# A nanobody on the helical face of a LysR-type domain

The target, an HTH lysR-type domain-containing protein from Vibrio (possibly a single domain of it): MKSLKLFTTVVELGSFTAAANALELPRANVSRRINDLEKSLNINLFFRTTRSLSVTKSGELYYNELLKTLIALEGL

The starting binder, a nanobody (VHH) of 117 residues: QVQLQESGGGLVEAGGSLRLSCLGSGLTSPLSLMGWFRQAPGKEREFVASISMVLGSTNYADSVKGRFTISRDNAKNTVYLQMSSLKPEDTAVYYCAGVDSDLNVVWGQGTQVTVSS

Computed backbone of the complex, before any changes:
């Protein structure tokens, strides 16, 4: 679950730095673990520019499906 | 501590409409996604609709697409389910559910929707 919370926090805060601060992790750790997640899924979850971070369409679908699945599993 | 409270259920004729509301209270973390599930007697609970409180994107079960609309009011931590063209097979207990930014799941107690023919 730790990698899932990392991903959702980045989506919700819109920034690796903000997510790192909220999770009390080094920014490099957050960036690396997101890259590792993208590699393991073979999907780009974020667009990265020098100035901004935004969620790809695949990232949005993954985020929404992940949260929906958590609700469904908890209701069992 | 955290609670979701549904309202708006009731008895309605086939072809009619209802609007369900779900209010979040006592939240320790903001909700990330809220949605609706339903359970008819003798059936498994099924997904109906969800909305991201962060991204605004919506998702619908195929059985309700085009008839139900989910919407949100982030300032009130409230979601709405506008149900139209109701059918007897929509009869169920409708549960509001959500997940917060810490990935904690919360469920409401449910509201009965009964669609008569």
């Amino acid at each position: 679950m730790k990698s899932l919370k990392l991903f959702t926090t980045v989506v919700e805060l819109g920034s690796f730095t903000a997510a790192a601060n909220a999770l009390e992790l080094p920014r490099a750790n957050v960036s690396r673990r997101i890259n590792d997640l993208e590699k393991s899924l073979n999907i780009n979850l974020f667009f990265r520019t020098t100035r901004s971070l935004s969620v790809t369409k695949s990232g949005e679908l993954y985020y929404n499906e992940l949260l929906k699945t958590l609700i469904a599993l908890e209701g069992l | 501590q955290v609670q979701l409270q549904e309202s708006g259920g009731g008895l309605v004729e086939a072809g009619g409409s209802l609007r369900l509301s779900c209010l979040g209270s006592g939240l320790t973390s903001p909700l990330s996604l809220m949605g609706w599930f339903r359970q008819a007697p003798g059936k498994e609970r099924e997904f109906v609709a969800s909305i991201s409180m962060v991204l605004g994107s919506t998702n619908y079960a195929d059985s309700v697409k085009g008839r139900f609309t989910i919407s949100r009011d982030n300032a009130k931590n409230t979601v709405y389910l506008q149900m139209s063209s109701l059918k007897p097979e929509d009869t169920a207990v409708y549960y509001c559910a959500g997940v917060d930014s810490d990935l904690n799941v919360v469920w409401g107690q449910g509201t009965q929707v009964t669609v008569s023919s």

## The site

Residues are numbered sequentially along each chain, not by an antibody convention. The site lay mostly on helices, combining the target's N-terminal stretch, M1 to E12, with its C-terminal stretch, E60 to G75. It offered nonpolar side chains such as L4, V11, L67, L70 and I71, along with charged ones such as K5, E12, E60 and K68. All three CDRs of the nanobody touched it, as did the framework residues F37, F47 and W107.

Every structure and change in binding described here was computed, and none was measured. Each step made one mutation in the parent, the best design up to that point, and was judged against it.

## Step 1: L33P

The binder's L33, in CDR1, lay against the target's N64 and L67. Proline in its place was predicted to be damaging.

P33 touched the target's Y63 and L67. The binder's S32 traded its hydrogen bond to E12 for bonds to Y63, and its F37 reached L67, but its S57 and V99 lost hold of E60 and I71, respectively. Proline's constrained backbone may have shifted the loop and its neighbors. The parent was kept.

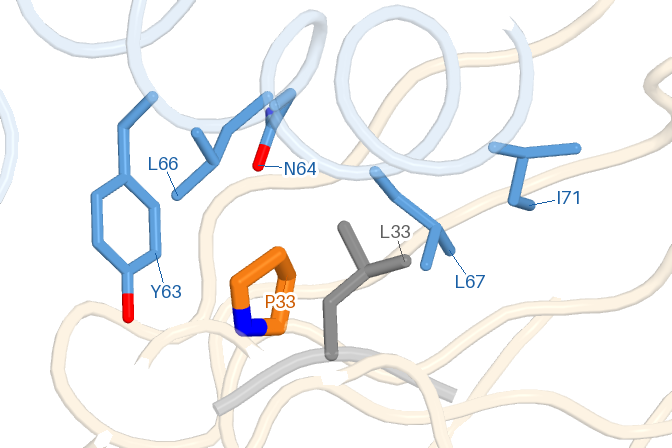
L33P near the target's Y63, N64, L67 and I71, with the old side chain in gray, the new one in orange and target residues in blue. These views use one predicted model apiece and draw its polar contacts as dashes; the discussion ignores those that don't recur across predictions.

## Step 2: L55T

In CDR2, the binder's L55 nestled among the target's V11, E60 and Y63. With threonine there, predicted affinity fell sharply.

The model could not place this variant reliably. Threonine is shorter and more polar than leucine, and probably covered the patch less well. Leucine stayed.

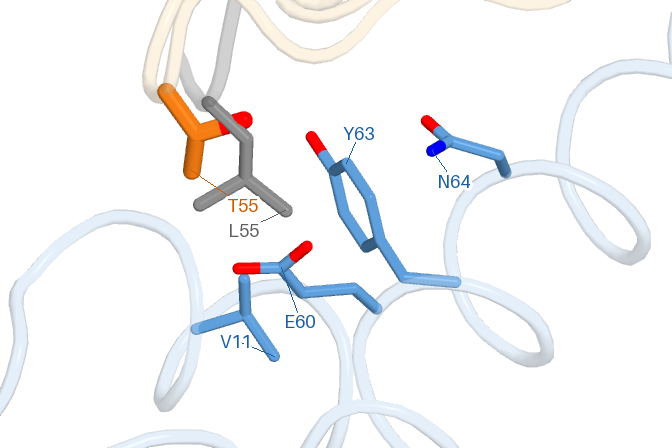
L55T beside the target's V11, E60, Y63 and N64.

## Step 3: L55Y

The same leucine, in contact with the target's V11, E60 and Y63, was next changed to tyrosine. The result was a much poorer predicted binder.

No dependable structure emerged. A broad, rigid ring may not fit a space that suited leucine, and the mutation was dropped.

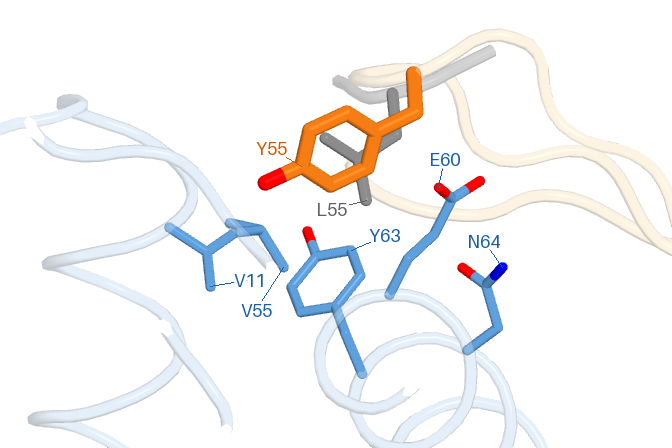
L55Y with the target's V11, V55, E60, Y63 and N64.

## Step 4: L103Q

The binder's L103, in CDR3, rested on the target's L4, K5, T8 and L70. Computed binding went down when it became glutamine.

The variant's position on the target was uncertain. An amide pressed against leucines would give up water without finding good hydrogen-bond partners, which could explain the loss. The parent was unchanged.

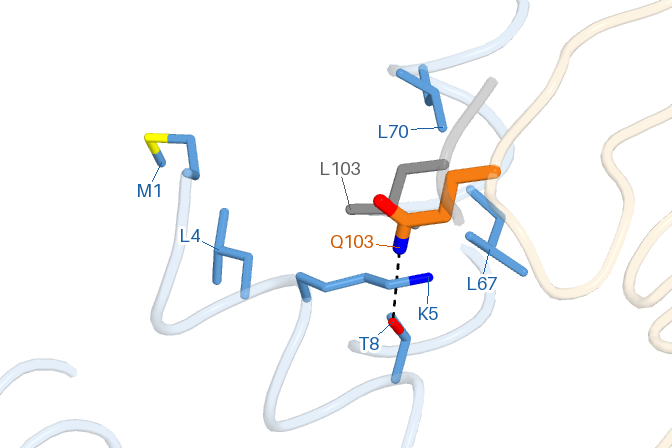
L103Q among the target's M1, L4, K5, T8, L67 and L70.

## Step 5: L33G

Glycine replaced the binder's L33, removing the side chain that met the target's N64 and L67. This was predicted to be severely damaging.

The complex could not be modelled with confidence. Glycine offers no side chain for packing and may also have loosened CDR1. Like proline, it was set aside in favor of leucine.

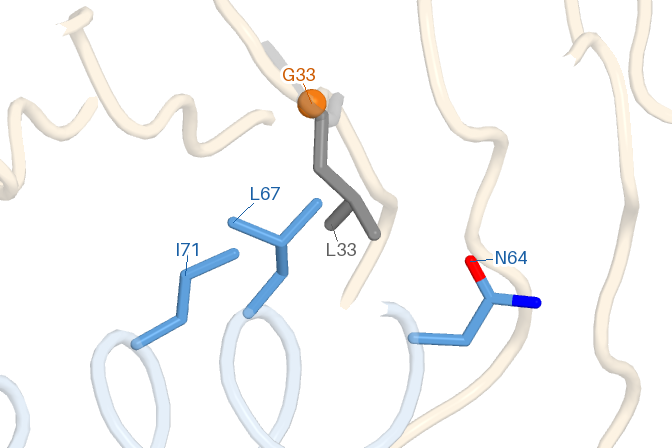
L33G near the target's N64, L67 and I71.

## Step 6: S32Y

The binder's S32, in CDR1, hydrogen-bonded to the target's E12. On mutation to tyrosine, predicted affinity fell steeply.

No trustworthy arrangement was found. Tyrosine has a hydroxyl too, but carries it much farther from the backbone, so it probably could not reproduce serine's bond and may have crowded the site. Serine remained.

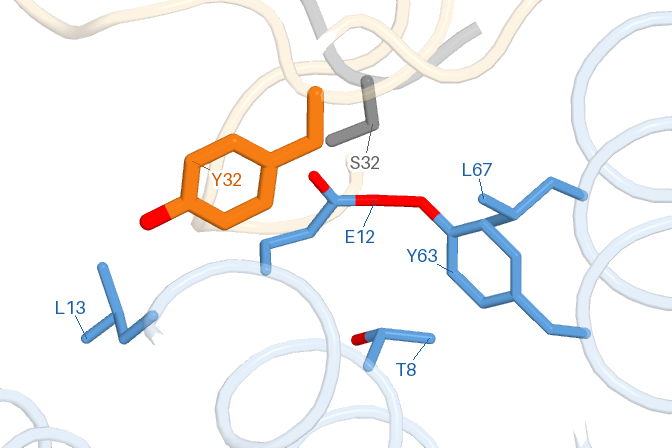
S32Y with the target's T8, E12, L13, Y63 and L67.

## Step 7: N59R

The binder's N59, in CDR2, only grazed the target's E65 and K68. Arginine at this position gave a far poorer predicted binder.

Its binding geometry was unresolved. Although arginine could in principle pair with E65, its length, or its positive charge near K68, may have been unwelcome. The mutation was discarded.

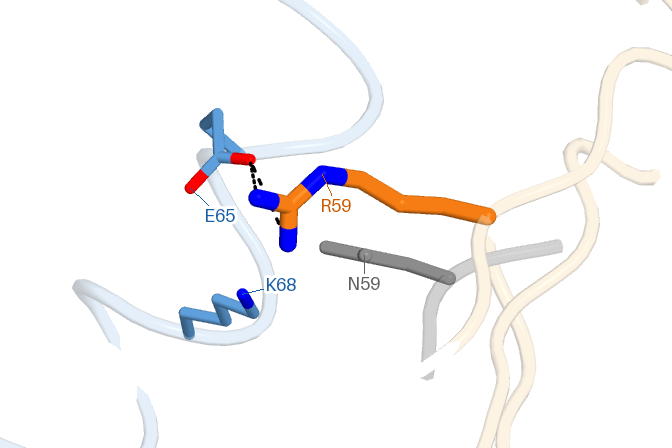
N59R beside the target's E65 and K68.

## Step 8: L55R

Arginine was also tried in place of the binder's L55, against the target's V11, E60 and Y63. Computed binding went down, though less than with threonine or tyrosine.

R55 lay along the target's V11, hydrogen-bonded to its backbone and formed a salt bridge with E60, but no longer packed on Y63. Elsewhere, the binder's L33 reached Y63 and its W107 bonded to E74, while its S57 lost E60 and its V99 lost I71. The new polar contacts apparently did not repay those they displaced, and leucine was retained.

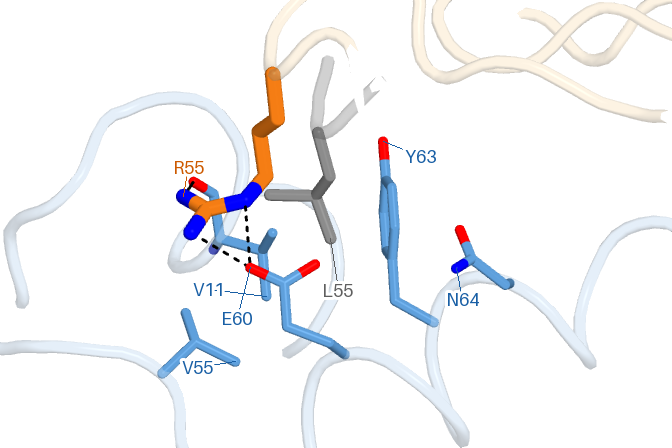
L55R with the target's V11, V55, E60, Y63 and N64.

## Step 9: L103F

Phenylalanine replaced the binder's L103, which touched the target's L4, K5, T8 and L70. The mutation was predicted to be advantageous.

F103 kept those partners and extended to the target's M1 and L67, although the binder's V105 lost contact with L70. The larger nonpolar ring probably filled the space between the two target stretches more completely. This variant became the parent.

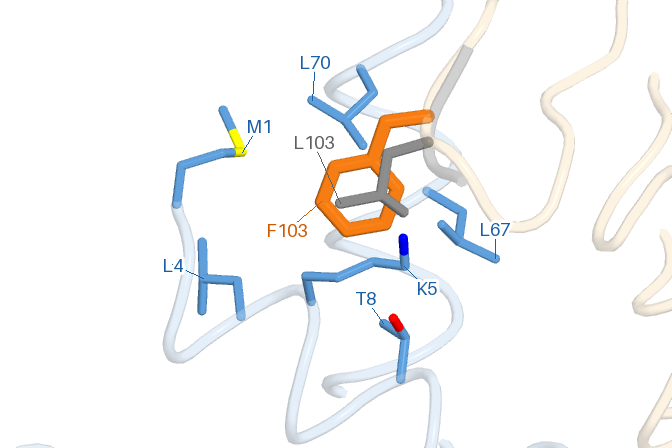
L103F among the target's M1, L4, K5, T8, L67 and L70.

## Step 10: F103H

The binder's new F103, spanning the target's M1, L4, K5, T8, L67 and L70, was changed to histidine. Predicted affinity fell.

H103 hydrogen-bonded to the target's T8 and still touched L4, K5 and L70, but not M1 or L67. The binder's V105 regained L70, while its S57 and W107 lost packing against E60 and G75, respectively. Together with glutamine, this suggested that nonpolar coverage mattered more here than a hydrogen bond. Phenylalanine stayed.

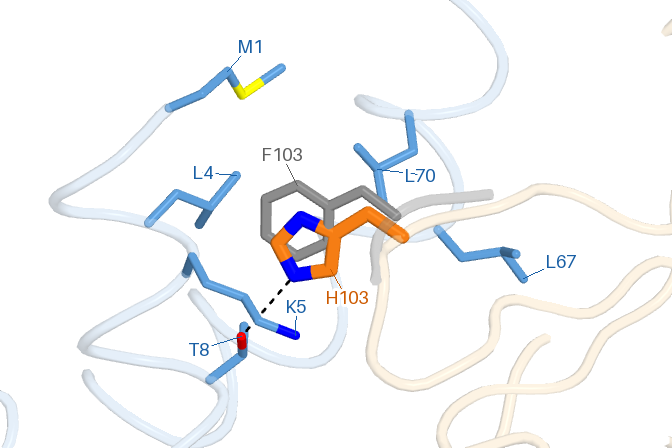
F103H among the target's M1, L4, K5, T8, L67 and L70.

## Step 11: L55G

The binder's L55 was reduced to glycine, taking away the side chain that met the target's V11, E60 and Y63. Computed binding went down a long way.

The model settled on no clear placement. With smaller, aromatic and charged replacements all faring worse, the patch seemed to favor leucine's particular size and nonpolar shape. The parent stood.

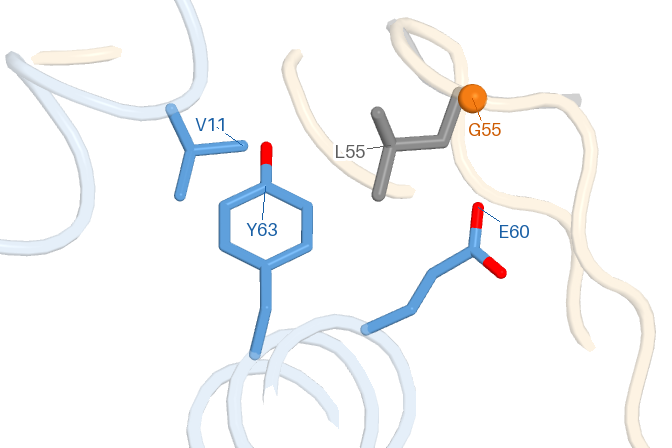
L55G near the target's V11, E60 and Y63.

## Step 12: N59Q

The binder's N59, in only glancing contact with the target's E65 and K68, was lengthened to glutamine. This made a better predicted binder.

Q59 packed against the target's N64 and hydrogen-bonded to its backbone. One extra methylene seems to have brought the amide within reach, without arginine's bulk or charge. N59Q joined L103F in the parent.

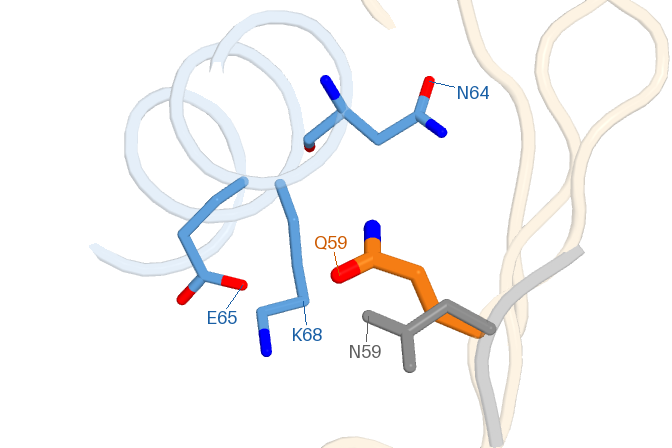
N59Q beside the target's N64, E65 and K68.

## Step 13: V54A

The binder's V54, in CDR2, leaned on the target's E12. Alanine was predicted to be tolerated, leaving binding about the same.

A54 still touched E12, and the binder's S52 came against the target's Y63. Valine's extra methyl groups apparently added little. With no clear gain, the parent kept V54.

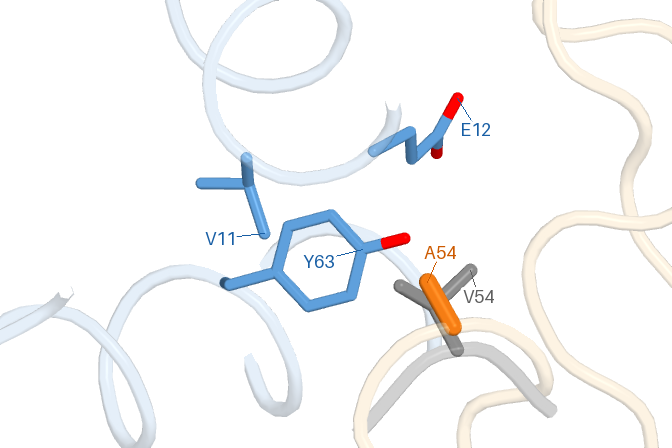
V54A with the target's V11, E12 and Y63.

## Step 14: V99L

In CDR3, the binder's V99 sat on the target's L67 and I71. Enlarging it to leucine was predicted to be highly damaging.

L99 met the target's L66 and L70 instead. The binder's L33 and S52 gained contact with Y63, and its F37 with L67. However, its S57 and Q59 lost their hydrogen bonds to the target, and its F103 left L67. Changes so widespread suggested that the longer side chain had nudged the whole nanobody out of register. Valine was kept.

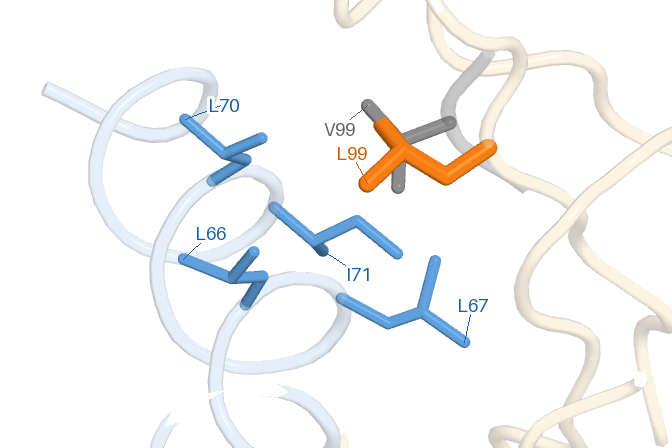
V99L against the target's L66, L67, L70 and I71.

## Step 15: G98N

The binder's G98, in CDR3, just brushed the target's I71. With asparagine there, predicted affinity fell heavily.

No reliable complex was obtained, and so faint a contact explains little. A side chain may have crowded I71, or the loop may have needed glycine's backbone freedom. The mutation was not adopted.

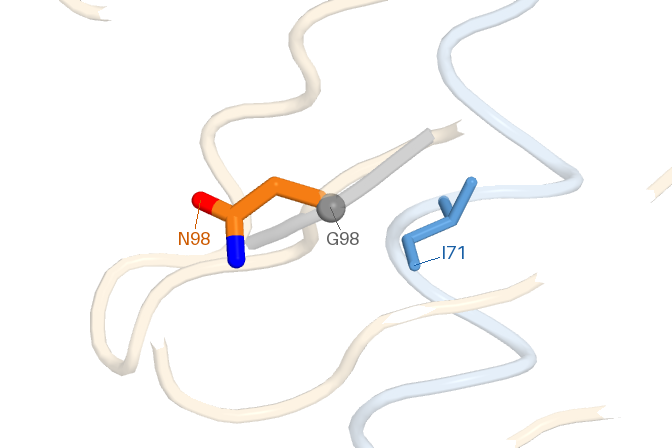
G98N, laid onto the parent's pose, near the target's I71.

## Step 16: S32F

Phenylalanine replaced the binder's S32, the hydrogen-bond partner of the target's E12. The variant was a much poorer predicted binder.

Its placement, too, was uncertain. Both aromatic replacements had now fared badly, with or without a hydroxyl, pointing to bulk as a likely shared problem. Serine stayed.

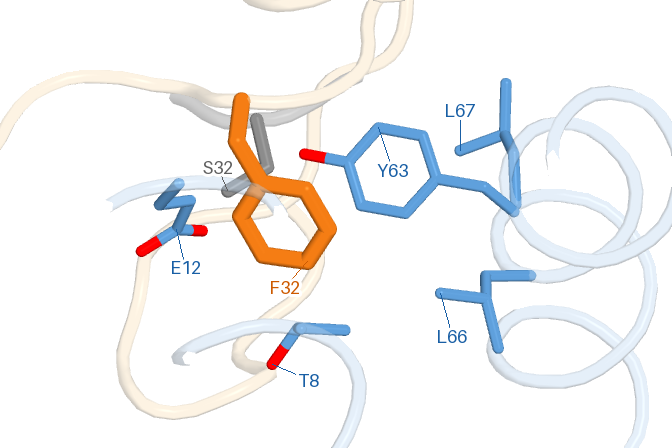
S32F with the target's T8, E12, Y63, L66 and L67.

## Step 17: M53H

The binder's M53, in CDR2, made no consistent contact with the target. When it became histidine, computed binding went up.

H53 had no lasting contact either, though the binder's L33 now touched the target's K68. The contacts did not account for the gain, and an indirect effect on loop shape is only a possibility. The mutation was carried forward.

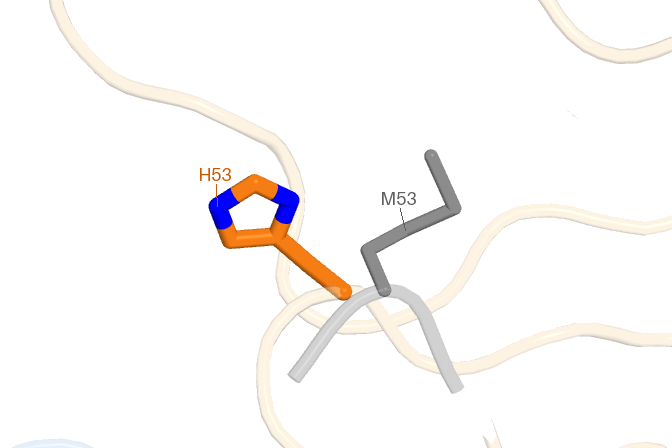
M53H, with no target residue close enough to be drawn.

## The final design

The best design combined L103F, N59Q and M53H: QVQLQESGGGLVEAGGSLRLSCLGSGLTSPLSLMGWFRQAPGKEREFVASISHVLGSTQYADSVKGRFTISRDNAKNTVYLQMSSLKPEDTAVYYCAGVDSDFNVVWGQGTQVTVSS

It was a far better predicted binder than the starting nanobody, and its interface was modelled with confidence.

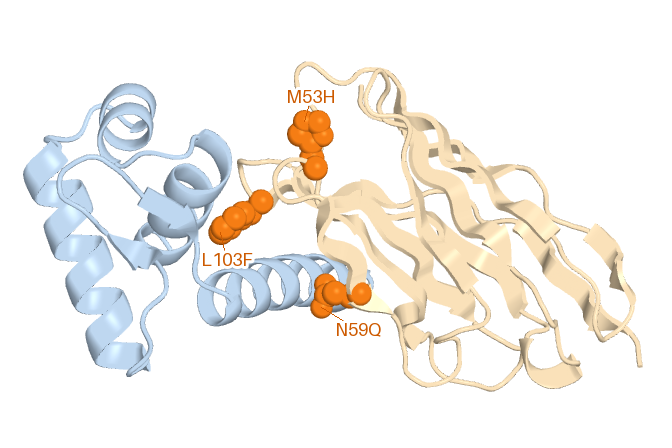
The final complex, with the target in pale blue, the binder in pale orange and the side chains that differ from the start as orange spheres.

## What this target wants from a binder

The predictions favored nonpolar side chains sized to their places. Binder position 103 did best with phenylalanine, spanning the target's M1, L4, K5, T8, L67 and L70. Position 55 favored leucine against V11, E60 and Y63, position 33 leucine against L67 and K68, and position 99 the compact valine against L67 and I71. The binder's F37, F47, V105 and W107 extended this packing along the C-terminal helix, but were never varied.

Among polar contacts, the predictions favored a small serine at binder position 32 for the target's E12, and glutamine at 59 for the backbone of N64. The binder's S57 bonded to E60 and its D102 paired with K5, both untested. Position 54 accepted valine or alanine, and histidine was preferred to methionine at 53 for unclear reasons.

The predictions argued against added bulk at binder positions 32, 98 and 99, arginine at 59, polar residues at 103, and every tested replacement of the leucines at 33 and 55. A new hydrogen bond or salt bridge did not raise predicted affinity when it came at the cost of existing packing.